# Shaping a helical minibinder against isochorismatase

An arginine sits on a loop of this gammaproteobacterial isochorismatase, offering two kinds of chemistry: a positively charged tip and a long hydrocarbon stem. Leucines, a proline and other charged residues lie nearby. The design facing this surface was a three-helix minibinder of 74 residues.

Target sequence: MLTIDPTQSLLLVIDMQTRLLPAIHQGDQVIRNLEQLIQSARTLGIPVVYTEQNPGGLGATIPALAARKGEAVLEKMTFDAVKTGQLLALAGDRRQWVIGGCESHVCVLQTVLGLRMAGKKVYLVSDATGSRKPHDRETAIARMARHSSEIVTTEMVIFEWLESAEHPRFRDLLQPLK

Starting binder: GEEDREELEEEFAEIQEEYEEAVDTDPFDDEAFAAADARFDAFIERLAANEDPEFREELTREAGSYLFLQVMMR

Structure prediction before any mutation:
Amino acid sequence: MLTIDPTQSLLLVIDMQTRLLPAIHQGDQVIRNLEQLIQSARTLGIPVVYTEQNPGGLGATIPALAARKGEAVLEKMTFDAVKTGQLLALAGDRRQWVIGGCESHVCVLQTVLGLRMAGKKVYLVSDATGSRKPHDRETAIARMARHSSEIVTTEMVIFEWLESAEHPRFRDLLQPLK
Amino acid sequence: GEEDREELEEEFAEIQEEYEEAVDTDPFDDEAFAAADARFDAFIERLAANEDPEFREELTREAGSYLFLQVMMR
């Protein structure tokens, strides 16, 4: 199956932390897209997993994206979150990793490559990842694509999770917030 | 204006000196580092209020890169 399957996927939110986000190019847009992805995943019963790089130094995940009860938050000092030895178990049997977060060219890149080496299907959400410099983001995405990561956008993910306009939660996921 | 931008640049330079002094101390000076962290956070809030969007973006990016490096060295 080439599309994202809501029964086989999880959302991984990498290092969306309070002291890092002010420096991220177009960080507000990344945040808005991740809010939509997280809300969609929760509505559809898709697991959401978070990582935090040195939260004592970089702060916790920003309040707008805060993990809720039952959502794992993995603290790490490695850039590649797979190297914690703890990340893969958080997915259970889910093999499709839908990924957003920061920075595209550091923790996101290294974790994506680590997941690919572990045989996991990766869907990098290009409009839900950011770096301090736009060129670093662009180069990282190109590199992830060369290593068989699927490059997608937020709307691609949500529509593939829904599968049909007749889905009972279609309006809930695509209605504008007021 | 120009005076506020100069004050922000000077504040960032002083914060960098404080981080460097804390890191260079043997044993590591946790209190000095925490003081530099608090000063850094206040600086980011003050910078966010600056009226010049290009200046804000550039200095915030430079400060974030510096902070990331300092956090990685601990």

All structures and binding effects here are computed estimates that only experiments could confirm. Each trial edited the parent, the best binder up to that point, and was compared with it. The starting binder had no reliable predicted placement on the target.

## The binder's helices and the R19 loop

Trial 1, Y19Q/D41E/M72R, came out behind in the prediction. It changed one residue in each helix, but neither version docked convincingly, so there were no contacts to explain the difference.

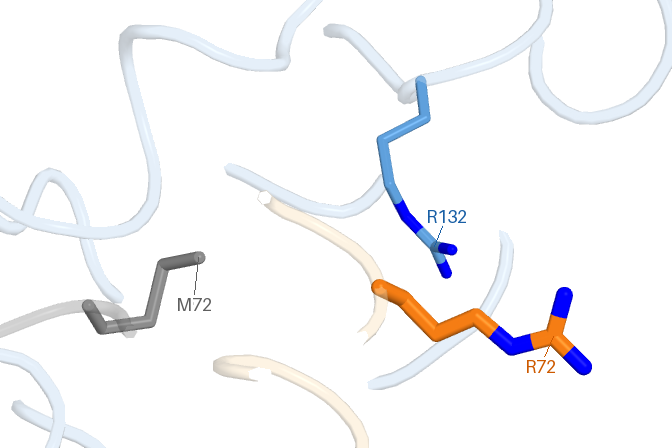
M72R near target R132, with the old binder laid onto the new pose; old side chains are gray, new ones orange and target residues blue. The close-ups each come from a single predicted structure, whose polar contacts are dashed; the description keeps to bonds found in a majority of the models.

Trial 2 made a single edit in helix 3, G64Y, and computed binding went up sharply. The binder now took a defined position, with Y64 lying against target R19, P22 and A23. Glycine has no side chain and tends to destabilize helices, so tyrosine probably both firmed up the helix and supplied a broad face for this patch. This design became the parent.

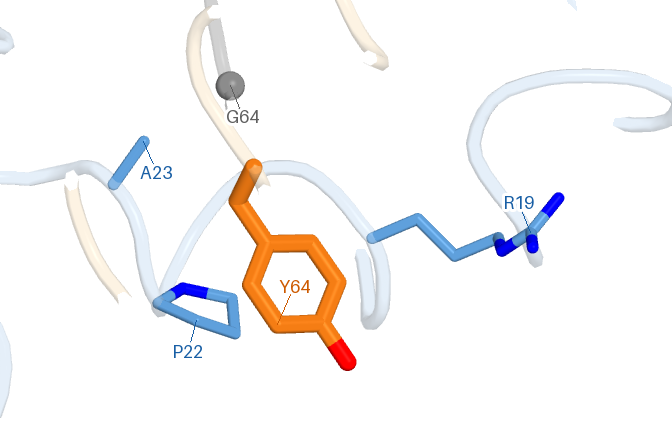
G64Y with target R19, P22 and A23.

R61I/L67K/M72R, in trial 3, was predicted to be strongly deleterious. In the parent, these three helix 3 residues rested on target A23, R19 and F79, respectively. After the edits, the docking became uncertain. Putting positive charges against an arginine and a phenylalanine may have been costly, though the effects could not be separated.

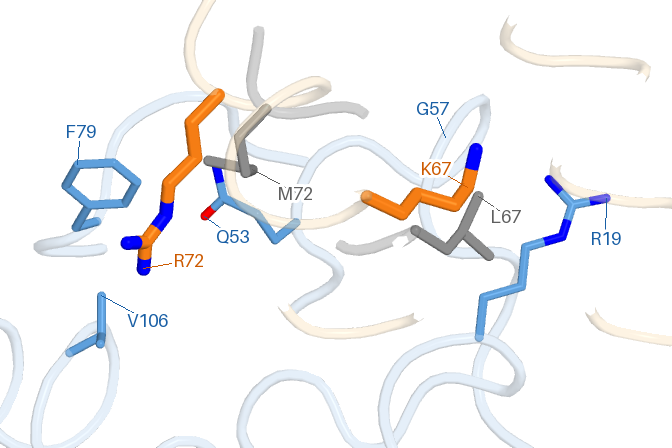
M72R and L67K with target R19, Q53, G57, F79 and V106.

## The aromatic positions of helix 3

Trial 4, R61L/Y64M/F68V, was expected to hurt badly. Binder F68 had nestled against target L20, L58 and R132. Removing its ring along with that of Y64, and changing the residue on target A23, left no dependable pose. Methionine and valine are hydrophobic too, but may have covered these surfaces poorly.

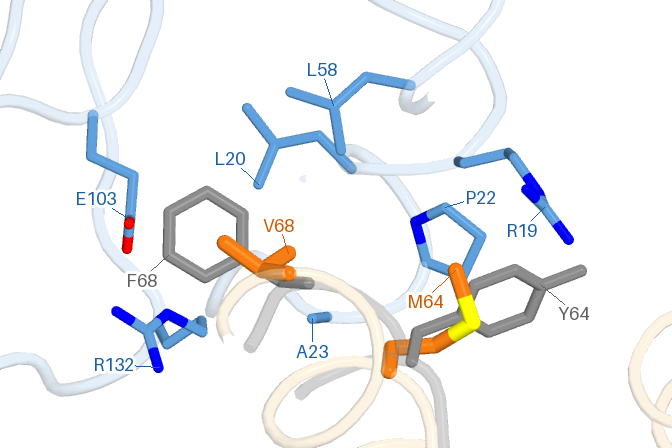
Y64M and F68V with target R19, L20, P22, A23, L58, E103 and R132.

With F40Y/Y64W/F68L in trial 5, computed binding again fell steeply, and the placement was lost. F40, in helix 2, had only grazed target R19, so the two helix 3 edits were the likelier causes. Tryptophan may have been too bulky at 64, or leucine too small at 68.

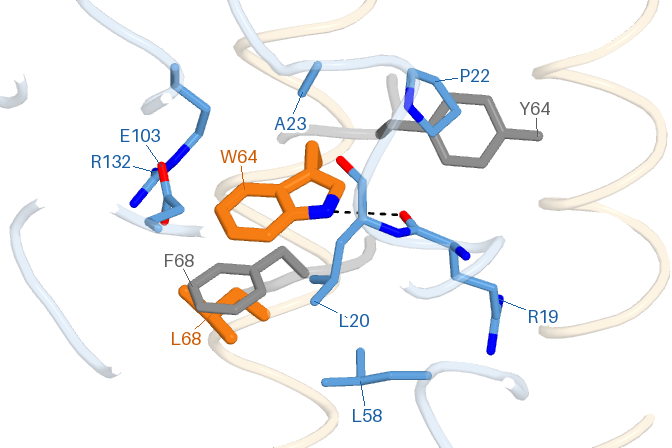
Y64W and F68L with target R19, L20, P22, A23, L58, E103 and R132.

## The surroundings of R19 and E103

Trial 6, D37F/D41N/L67V, came out far behind in the prediction. The parent's D37 and D41, about a turn apart on helix 2, both formed salt bridges with target R19, while L67 leaned on the same arginine. The edits removed both charges and shortened the leucine, plausibly explaining why the binder no longer settled in place.

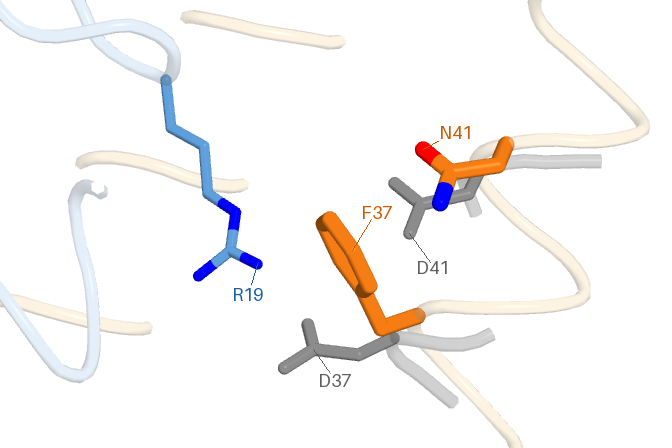
D37F and D41N with target R19.

Y64Q/L67F/F68Y, in trial 7, was expected to be a much weaker binder. It altered two residues touching target R19 and the ring beside L20 and L58, and no trustworthy pose remained. Three neighboring changes made the cause hard to locate.

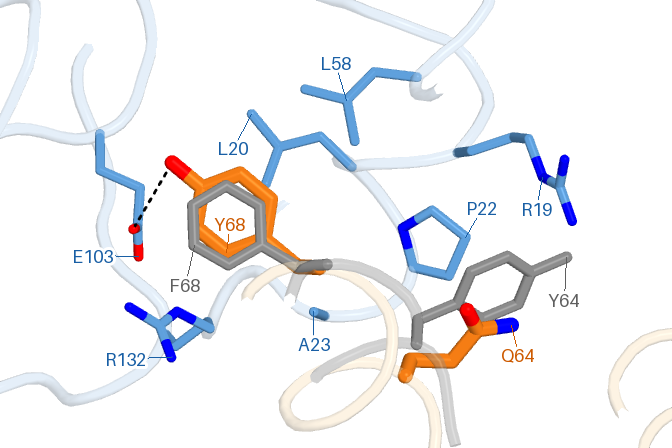
F68Y and Y64Q with target R19, L20, P22, A23, L58, E103 and R132.

Trial 8, E58R/R61K/F68Y, was predicted to be beneficial and became the parent. Y68 kept the old ring's contacts with target L20, L58 and R132, and added a hydrogen bond to E103, a natural partner for its hydroxyl. K61 traded packing on target A23 for a hydrogen bond to the backbone of I24. Binder position 58 made no lasting contact either way.

Either new bond could have contributed. Since tyrosine was accommodated at 68 here, the loss in trial 7 more likely came from Y64Q or L67F.

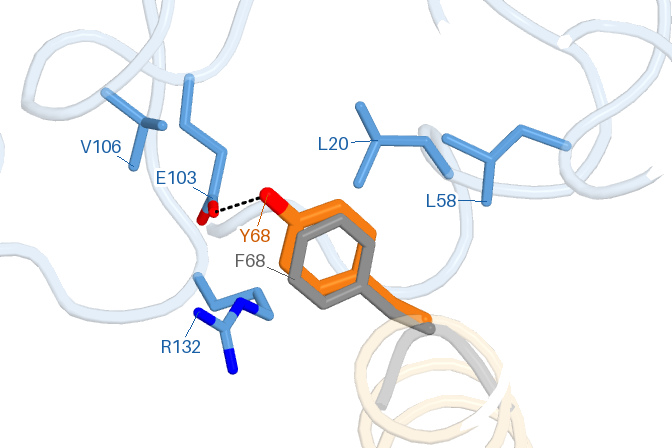
F68Y with target L20, L58, E103, V106 and R132.

## The two ends of the helix 3 face

In trial 9, N50I/K61R/M72H was expected to hurt. R61 preserved the bond to target I24 and regained contact with A23, while binder loop position 50 stayed out of the interface. M72 had packed on target F79, whereas H72 only brushed Q53, L58 and F79. That looser fit was a plausible cause, since a flexible, nonpolar methionine can mold itself to an aromatic ring.

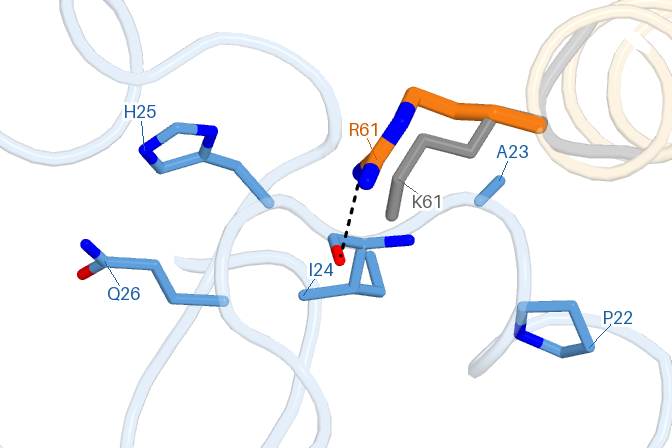
K61R with target P22, A23, I24, H25 and Q26.

Computed binding dropped a long way in trial 10, F40W/K61E/L67I, and the docking became unreliable. Glutamate cannot donate the hydrogen bond that K61 had made to the target's I24 backbone. The other edits reshaped two residues touching target R19, so any of the three could have mattered.

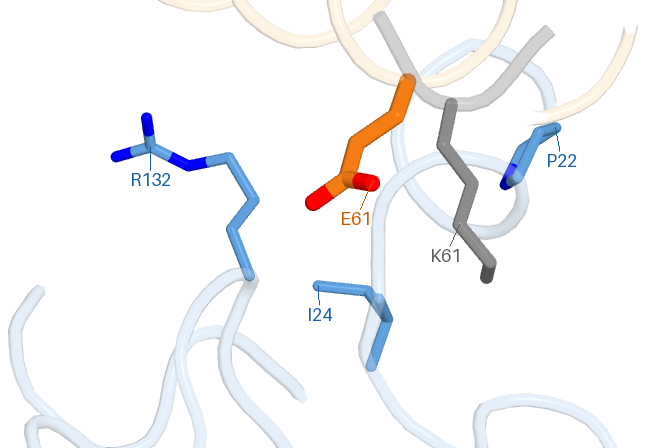
K61E with target P22, I24 and R132.

Trial 11, D41Q/S65M/M72L, came out behind in the prediction. M65 pressed against target A23 and R132, which serine had scarcely reached. However, Q41 gave up the salt bridge to R19, and L72 made only glancing contact with F79. Those losses apparently outweighed any benefit from the added packing.

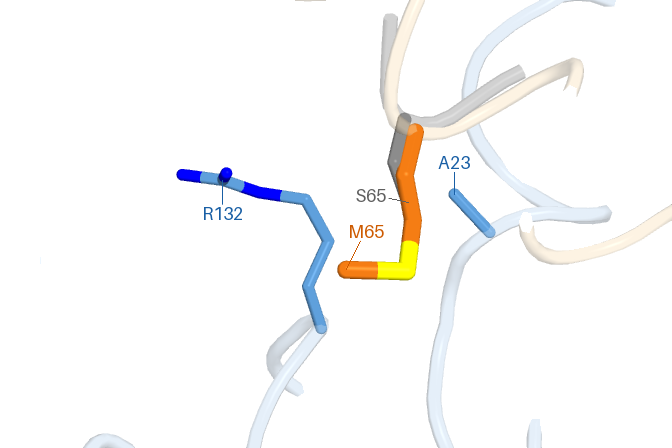
S65M with target A23 and R132.

L69S, alone in trial 12, was predicted to be neutral, and the parent was retained. The leucine's light touch on target R132 disappeared, suggesting that this contact had contributed little.

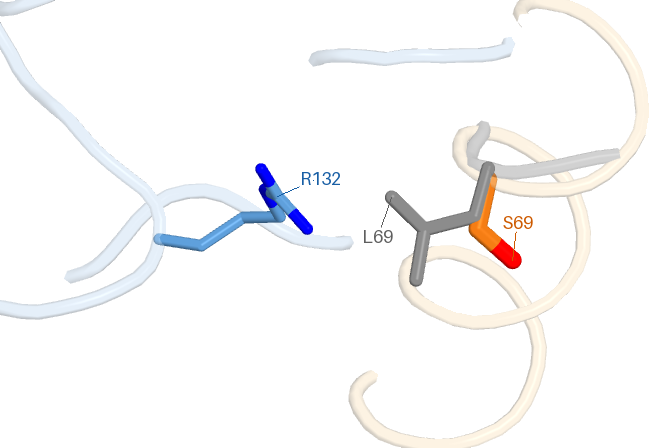
L69S with target R132.

## The rim and the binder's framework

Trial 13, Y19F/V71Y/R74F, was expected to help and was carried forward. Y71 lay on target G57 and L58, as valine had, and its larger ring may have covered the space over the glycine more fully. In helix 1, binder residue 19 lost a faint contact with target R19, while position 74 had no persistent contact before or after. Y71 was the likeliest contributor, but was not tried alone.

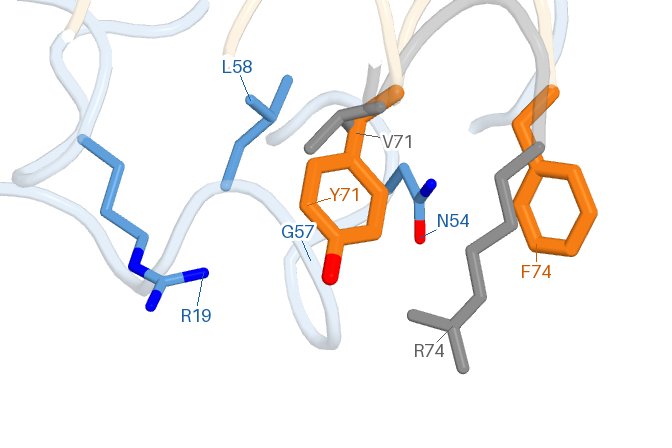
V71Y and R74F with target R19, N54, G57 and L58.

F33W/Y66F/Q70M, in trial 14, came out ahead in the prediction and became the next parent. None of these residues, old or new, consistently touched the target, so contacts did not explain the gain. Better packing between binder helices 2 and 3 was one possibility.

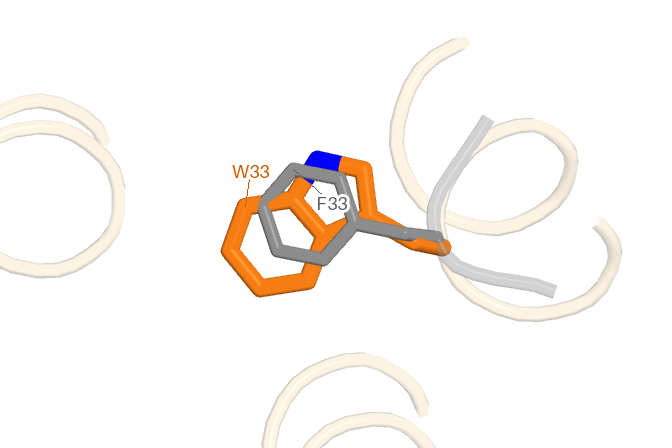
F33W, with no target residue close enough to draw.

Trial 15, E20D/D26E/E57K, left computed binding about the same and was not kept. All three positions stayed off the interface. Elsewhere, binder K61 picked up packing on target A23 and hydrogen bonds to the backbones of A23 and R132, without a predicted advantage.

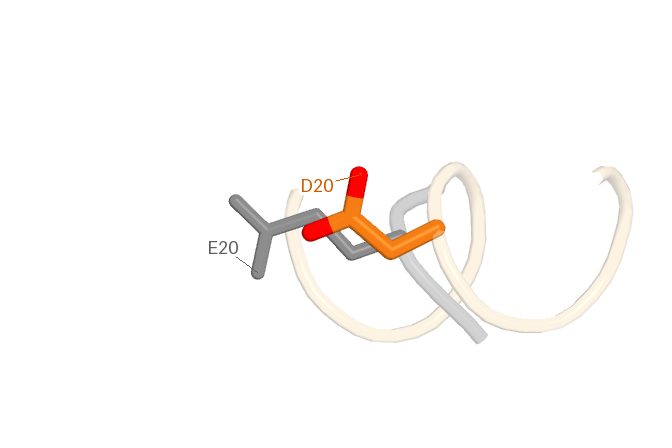
E20D, with no target residue close enough to draw.

## Position 67 against R19

Trial 16, L67Q, was predicted to be strongly deleterious. Glutamine replaced the leucine's packing on target R19 with a hydrogen bond, and the backbone of binder Y71 gained another to target N54. The new bonds evidently did not make up for the nonpolar contact. Lysine, valine, phenylalanine and isoleucine at 67 had also fared poorly, though always alongside other edits, hinting that both leucine's shape and its hydrophobicity mattered.

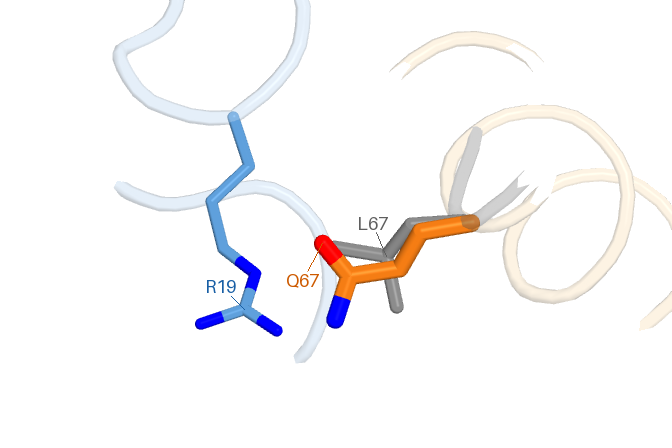
L67Q with target R19.

## The whole interface

The best design came from trial 14 and carried the edits of trials 2, 8, 13 and 14. It had a well-defined modelled interface and was expected to be a much stronger binder than the start.

Final binder: GEEDREELEEEFAEIQEEFEEAVDTDPFDDEAWAAADARFDAFIERLAANEDPEFRERLTKEAYSFLYLMYMMF

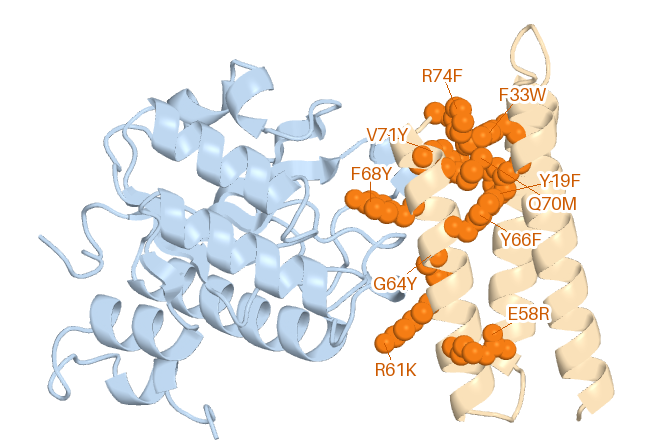
The final complex, with the target pale blue, the binder pale orange and side chains that differ from the start as orange spheres.

The predictions favor a binder that engages target R19 through both charge and packing: aspartates at 37 and 41, leucine at 67, and tyrosine at 64, which also covers target P22 and A23. Further along helix 3, they favor tyrosine at 68, lying against target L20, L58 and R132 and hydrogen bonding to E103. Tyrosine at 71 covers target G57 and L58, and methionine at 72 meets Q53 and F79. The evidence is most direct for 64 and 67, which were edited singly.

Binder positions 61 and 69 look less central. K61 was not a steady contact in the final model, and although L69 packed on target R132 there, replacing it earlier had been neutral.

The predictions argue against a polar residue at 67 and, more tentatively, against neutralizing the aspartates, removing the rings at 64 and 68, or replacing M72. On this target, an extra hydrogen bond looked most promising when the packing around it stayed intact.